Substitutions in a minibinder against a Hyphomicrobiales transcriptional regulator

The target is a transcriptional regulator protein from Hyphomicrobiales, possibly one domain of it.

Target sequence: MALETTRFDIQNYIKTHEDQTGYLDAVLEDGDPALIAAAIGDIARARGASQFAKDSGLSRETIYKVFRPGGNPTLDTIAKAVKVLGLRLSLAPASNSTKGPI

Starting binder sequence: MELKLFKAIIDEKYGDNELLITVENLKTGEIKQYIIDKESFILLKAQVRYQLRNLGIKKEWSDENLAIFAMVKTSGDKKATEELIKEMKKLN

Backbone model:
């Protein structure tokens, strides 16, 4: 019996709004900020890049350029993108940081 | 602790920036293979951790076990998925 090999695509795994917001939240909680841009790009593709651009107020060109592996989006660009998902940027203590105020 | 229902092998040298993931169902002997790029796999693991947390499963799982969950769940085999979740909750 021959083995079947399938190409796995994350877009097929994050089809609903809830999947997309949970995906991004999990990427942020993992603590590797380099993945944030790529995750937002995955979500943009899953929702349709043209529609995501319309909803976020970003151009399609900007989305393709900055929301990819190795992309460098500005904080403003990230804030606009996550707002589409009903999210806002915030800061929290790192899970492995126990230093309090002096 | 390892899962008893499934086993996975991740071939990190399969191709340039790609992984080959082989999943065996240990009850049936069925074997399936999946190709995923390395960055997508990192992101997939984050999504799987989210889904497991929603199920109350907070244990830290190996890359192989995270891949198993993703591949079994997306296969559409609801019974296999339910059995896997039950095992993971037991090991949690």
């Amino acid at each position: 019996m021959a083995l079947e090999t399938t190409r796995f695509d994350i877009q097929n795994y994050i089809k609903t709004h809830e999947d997309q917001t949970g995906y991004l939240d999990a990427v942020l909680e993992d603590g590797d900020p380099a993945l944030i841009a790529a995750a937002i790009g995955d979500i943009a593709r899953a929702r349709g890049a043209s529609q995501f651009a319309k909803d976020s107020g970003l151009s399609r060109e900007t989305i393709y350029k900055v929301f990819r592996p190795g992309g460098n989006p500005t904080l403003d660009t990230i804030a606009k993108a996550v707002k589409v998902l009903g999210l806002r940027l915030s800061l929290a203590p790192a899970s492995n940081s126990t230093k309090g105020p002096i | 602790m390892e899962l008893k229902l499934f086993k996975a092998i991740i071939d990190e040298k399969y191709g340039d920036n790609e992984l080959l993931i082989t999943v065996e169902n240990l009850k049936t002997g069925e074997i399936k293979q999946y190709i995923i790029d390395k960055e997508s796999f990192i992101l997939l693991k984050a999504q799987v951790r989210y889904q497991l947390r929603n199920l109350g499963i907070k244990k830290e799982w190996s890359d192989e076990n995270l891949a198993i969950f993703a591949m079994v769940k997306t296969s559409g085999d609801k019974k296999a998925t339910e059995e896997l979740i039950k095992e993971m909750k037991k090991l949690n």

Every structure and every change in binding described here is a computed prediction, not a measurement.

1. Problem: Binder residue I31, on the third strand, rests against target L3. What does I31K do? Solution: Predicted binding is about the same, so the starting design remains the running best. The lysine only grazes L3, which suggests that this hydrophobic contact contributes little.

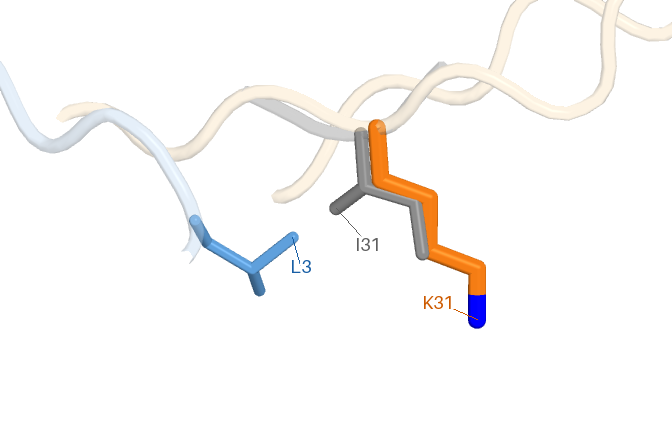
I31K beside target L3, with the old side chain in gray, the new one in orange and the target in blue. Only one of the repeated predictions is pictured each time, with dashes for its possible hydrogen bonds; the description keeps to bonds found in a majority of the models.

2. Problem: On the same strand, binder I35 lies against target T5 and R7 and forms backbone hydrogen bonds with T6 and F8. How does I35E fare? Solution: The calculation has no real preference, and I35 stays. Glutamate keeps the backbone bonds and loses the T5 contact, while both it and binder D37 gain salt bridges to target R7. The charge pairing may offset the lost packing.

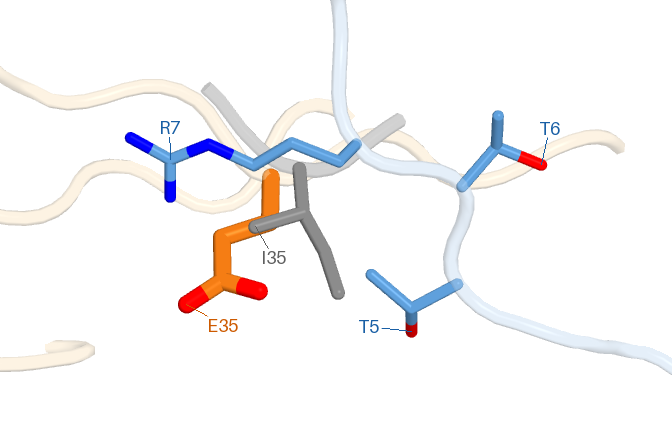
I35E with target T5, T6 and R7.

3. Problem: L44, on the binder's first helix, touches target F8, I10 and Y13. What follows from L44V? Solution: The variant is level with the running best by the score and is not kept. The shorter valine reaches F8 and I10 but not Y13, so that contact seems dispensable at this position.

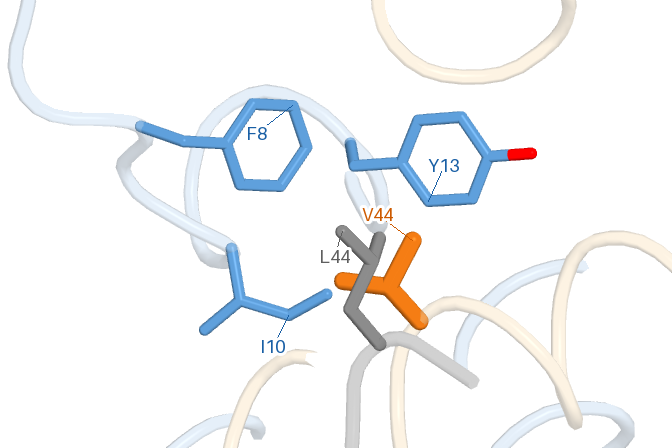
L44V with target F8, I10 and Y13.

4. Problem: Binder R53, on the first helix, forms a salt bridge with target E29. Does R53K alter the prediction? Solution: Predicted stability hardly moves, and arginine stays. Lysine makes the same bridge, so either positive side chain appears to serve.

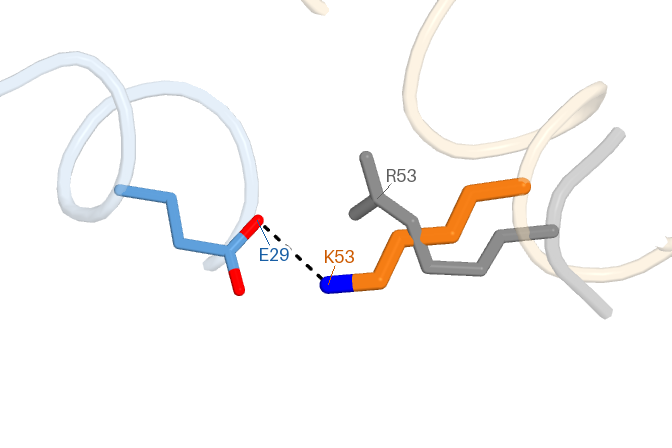
R53K with target E29.

5. Problem: R49, also on the binder's first helix, has no persistent contact with the target. What is the effect of R49K? Solution: The substitution is predicted to be neutral and is set aside. Lysine preserves the charge and likewise finds no lasting partner.

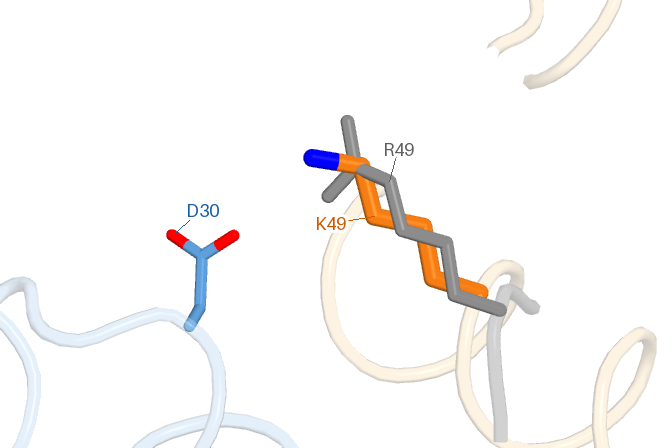
R49K with target D30.

6. Problem: I36, on the binder's third strand, sits against target F8. How does I36L compare? Solution: It is neither favored nor disfavored by the calculation, so I36 remains. Leucine meets the same ring, apparently offering a similar hydrophobic surface despite its different branching.

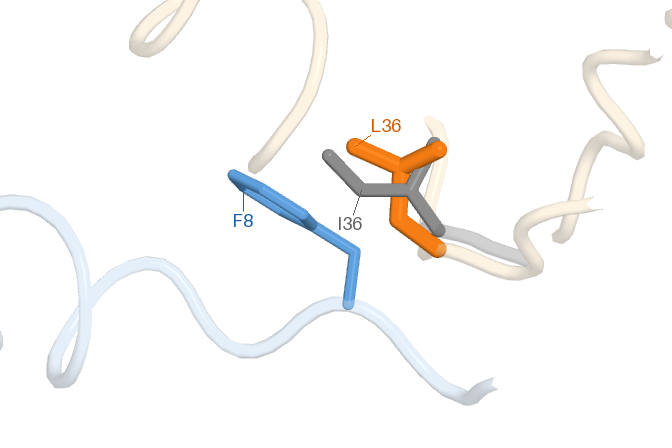
I36L with target F8.

7. Problem: M71 reaches target F8 from the binder's second helix. What happens with M71F? Solution: Predicted binding is essentially unchanged, and methionine is retained. Phenylalanine also contacts F8, with no evident advantage from pairing aromatic rings.

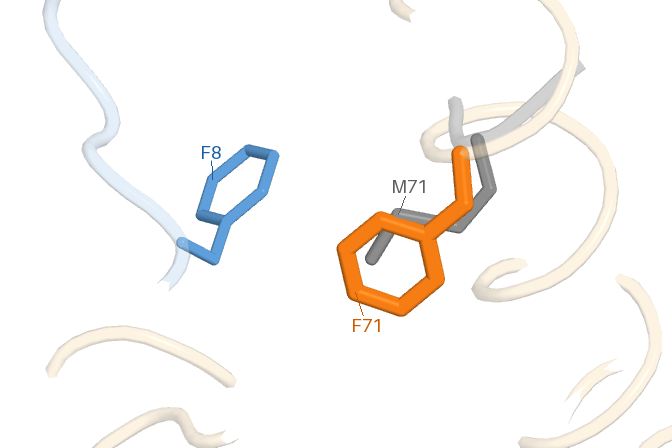
M71F with target F8.

8. Problem: E82, on the binder's third helix, does not consistently touch the target. What does the charge reversal E82K do? Solution: The variant roughly ties with the running best by the score and is dropped. Lysine is also out of contact, probably too far away for its charge to matter.

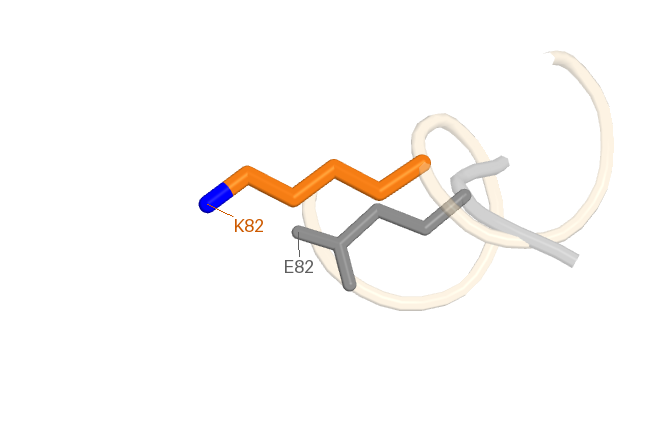
E82K, with no target residue near enough to draw.

9. Problem: Binder I36 still adjoins target F8. How does I36V fare? Solution: The complex is predicted to be about as stable, and the starting design stands. Valine maintains the F8 contact, suggesting that this site accepts aliphatic side chains of somewhat different sizes and shapes.

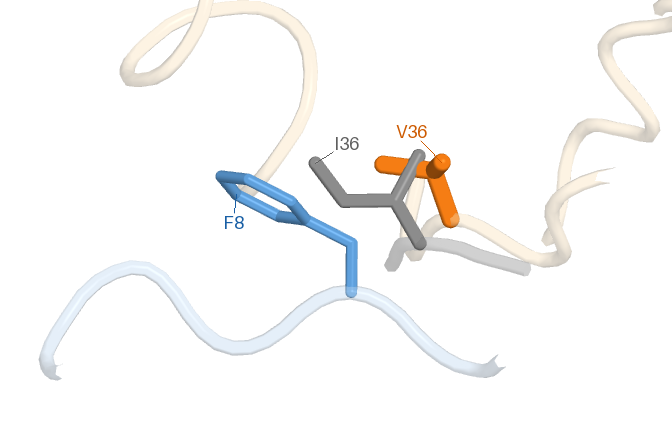
I36V with target F8.

10. Problem: Q33, on the binder's third strand, touches target L3 and T5, hydrogen bonds to T5 and pairs its backbone with that of T6. What comes of Q33F? Solution: The substitution is predicted to weaken binding and is rejected. The variant cannot be placed reliably on the target, so there are no contacts to explain the result. One possibility is that a rigid ring fits poorly beside the paired strands.

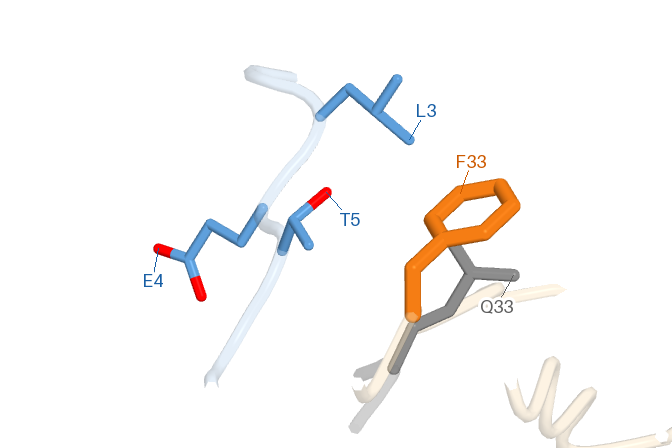
Q33F with target L3, E4 and T5.

11. Problem: A46, on the binder's first helix, contacts target A26. What is the effect of A46I? Solution: It is predicted to stabilize the complex greatly, and this variant becomes the running best. Isoleucine reaches target V27 and D30 as well as A26. Elsewhere, binder V48 and K73 come against target Y13, while binder T74 loses it. The larger hydrophobic side chain probably fills space that alanine leaves open between the helices.

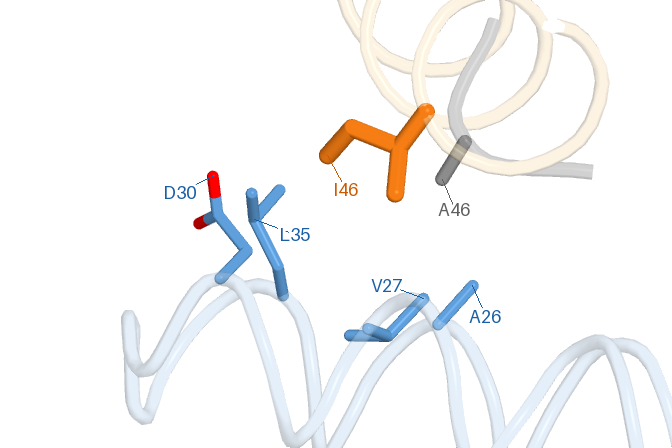
A46I with target A26, V27, D30 and L35.

12. Problem: With I46 in place, binder Q33 still touches target L3 and T5 and hydrogen bonds to T5 and the T6 backbone. How does Q33L fare? Solution: The calculation rates it about equal to the running best, and glutamine stays. Leucine retains the packing and backbone pairing without the bond to T5. Losing that bond is therefore unlikely, by itself, to account for the Q33F result.

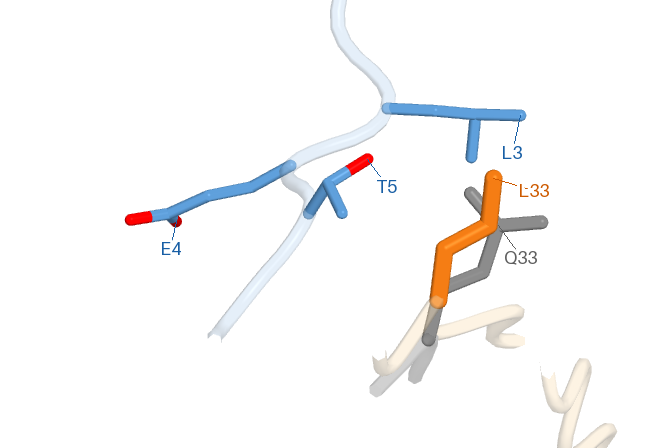
Q33L with target L3, E4 and T5.

13. Problem: V48, on the binder's first helix, leans on target Y13. What does V48W do? Solution: This variant is inferior by the score and is discarded. Tryptophan makes no lasting target contact, and binder L44, A70 and K73 all lose Y13, although binder T74 regains it. The bulky ring seems to disturb the way the binder's helices surround that tyrosine.

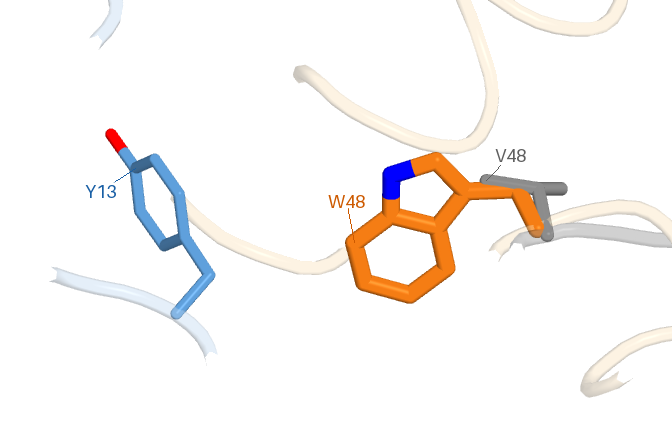
V48W with target Y13.

14. Problem: K73, on the binder's second helix, lies alongside target Y13. What follows from K73R? Solution: The substitution is favored by the calculation and joins A46I in the running best. Arginine keeps the Y13 contact and adds a salt bridge to target D19. Its longer reach and broader charged group probably let it engage both at once.

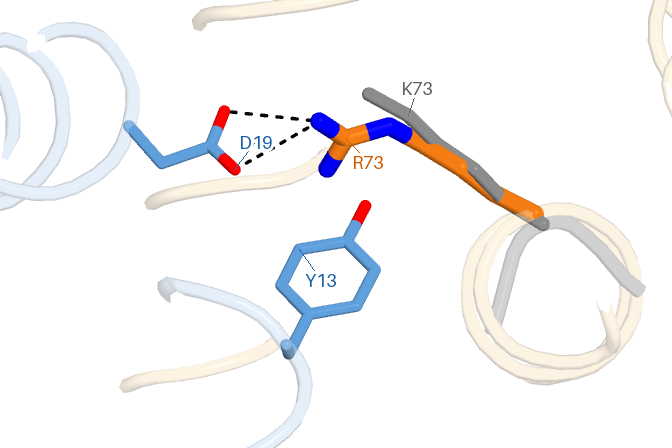
K73R with target Y13 and D19.

15. Problem: Binder Q33 continues to meet target L3 and T5, with hydrogen bonds to T5 and the T6 backbone. How does Q33R compare? Solution: No appreciable change in binding is predicted, so it is not adopted. Like leucine, arginine gives up the T5 bond but preserves the packing and backbone pairing. The position appears to tolerate varied chemistry among nonaromatic side chains.

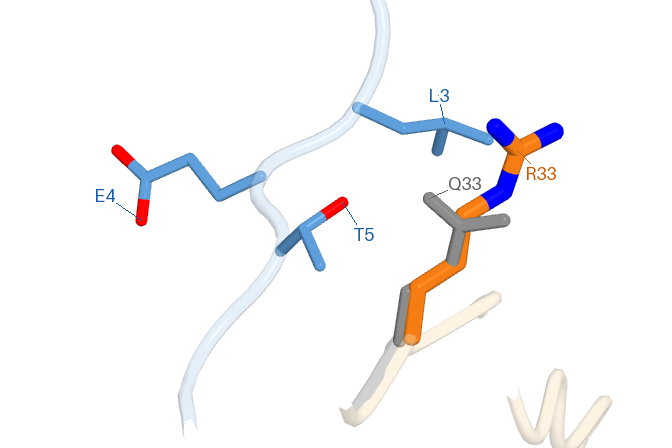
Q33R with target L3, E4 and T5.

16. Problem: E39, early in the binder's first helix, touches P69 in a target loop. What happens with E39M? Solution: The variant is comparable by the score, and the running best is unchanged. Methionine contacts target L35 as well as P69. Binder Q47 gains a hydrogen bond to the backbone of target Y23, while binder Y50 loses one to target D25, so the gains and loss may cancel.

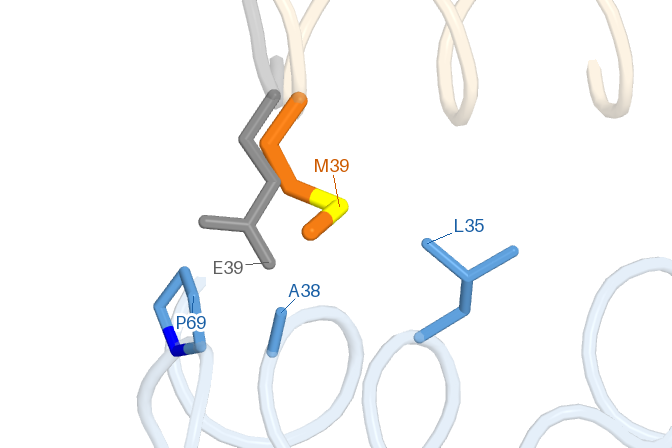
E39M with target L35, A38 and P69.

17. Problem: Binder E39 remains against target P69. What does the branched side chain of E39I do there? Solution: Predicted stability stays much the same, and glutamate is kept. Isoleucine touches P69, and the bond from binder Y50 to target D25 again disappears. Extra hydrophobicity seems to bring no net benefit here.

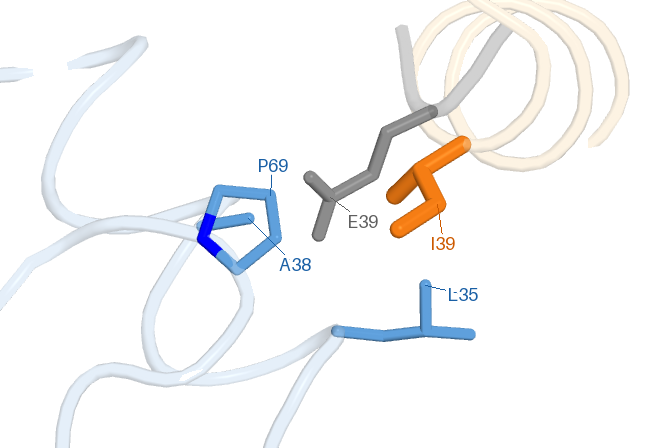
E39I with target L35, A38 and P69.

18. Problem: Q47, in the middle of the binder's first helix, contacts target Y13 and Y23. How does Q47F fare? Solution: It is predicted to strengthen binding by a wide margin and is carried into the running best. Phenylalanine keeps both tyrosine contacts and extends to target I14, D19 and G22, while binder R73 gains a hydrogen bond to the backbone of target Y13. A broad nonpolar ring likely fills this tyrosine-lined hollow better than a polar amide does.

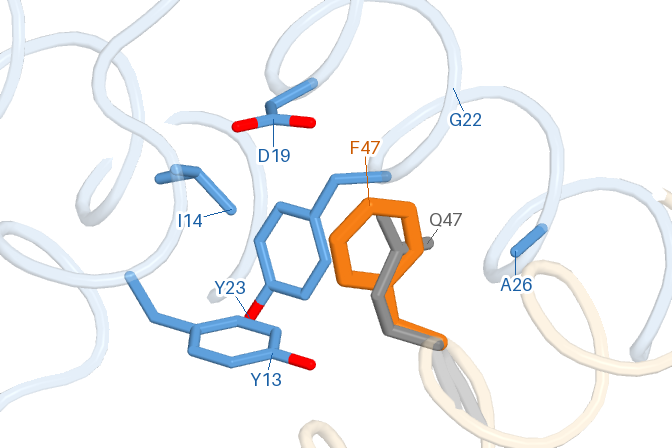
Q47F with target Y13, I14, D19, G22, Y23 and A26.

19. Problem: A70, on the binder's second helix, sits against target Y13. What is the effect of A70M? Solution: The substitution is predicted to destabilize the complex severely, and alanine stays. Methionine contacts target F8 instead of Y13. Binder Q51 loses its packing and hydrogen bond with target Y13, and binder D37 loses its salt bridge to target R7. The longer side chain probably crowds a close fit and shifts the surrounding interface.

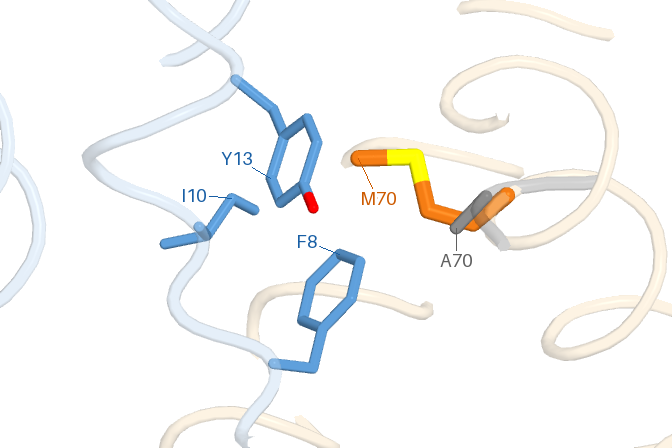
A70M with target F8, I10 and Y13.

The best design overall carries A46I, Q47F and K73R. It is far superior to the starting design by the score, and its interface is predicted with confidence.

Final binder sequence: MELKLFKAIIDEKYGDNELLITVENLKTGEIKQYIIDKESFILLKIFVRYQLRNLGIKKEWSDENLAIFAMVRTSGDKKATEELIKEMKKLN

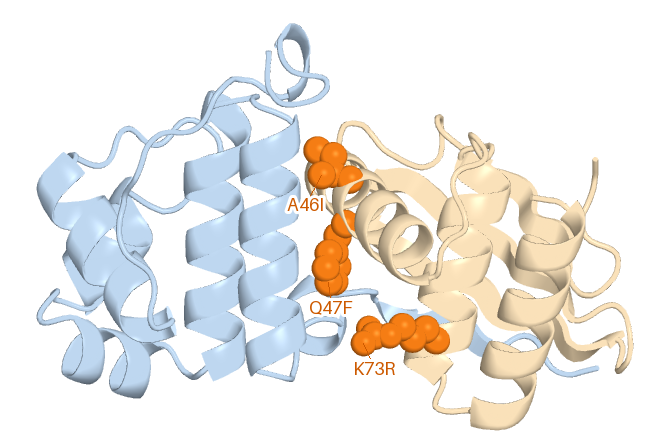
The final complex, with the target in pale blue, the binder in pale orange and the side chains from A46I, Q47F and K73R as orange spheres.

Against this target, the predictions favor a binder helix with substantial hydrophobic side chains where there is room for them. The largest predicted gains come from a branched aliphatic residue at binder position 46, facing target A26, V27 and D30, and an aromatic ring at 47, meeting target Y13, I14 and Y23. Binder I42, L43 and Y50 extend this face in the model, though no variant tests them. At binder position 73, arginine is preferred to lysine, apparently because it links target Y13 and D19. At 53, either one pairs with target E29.

The modelled interface also rests on backbone pairing between binder positions 33 and 35 and target E4, T6 and F8, with acidic binder residues 18 and 37 beside target R7. Nonpolar binder residues at 36, 44 and 71 cover target F8, and the hydrophobic alternatives tried there make little predicted difference. The same is true of the substitutions tried at binder positions 31, 35, 39, 49 and 82.

The predictions disfavor phenylalanine at binder position 33, tryptophan at 48 and, most of all, methionine at 70. They favor keeping 48 and 70 small, as valine and alanine, which seems to let the binder's helices close around target Y13.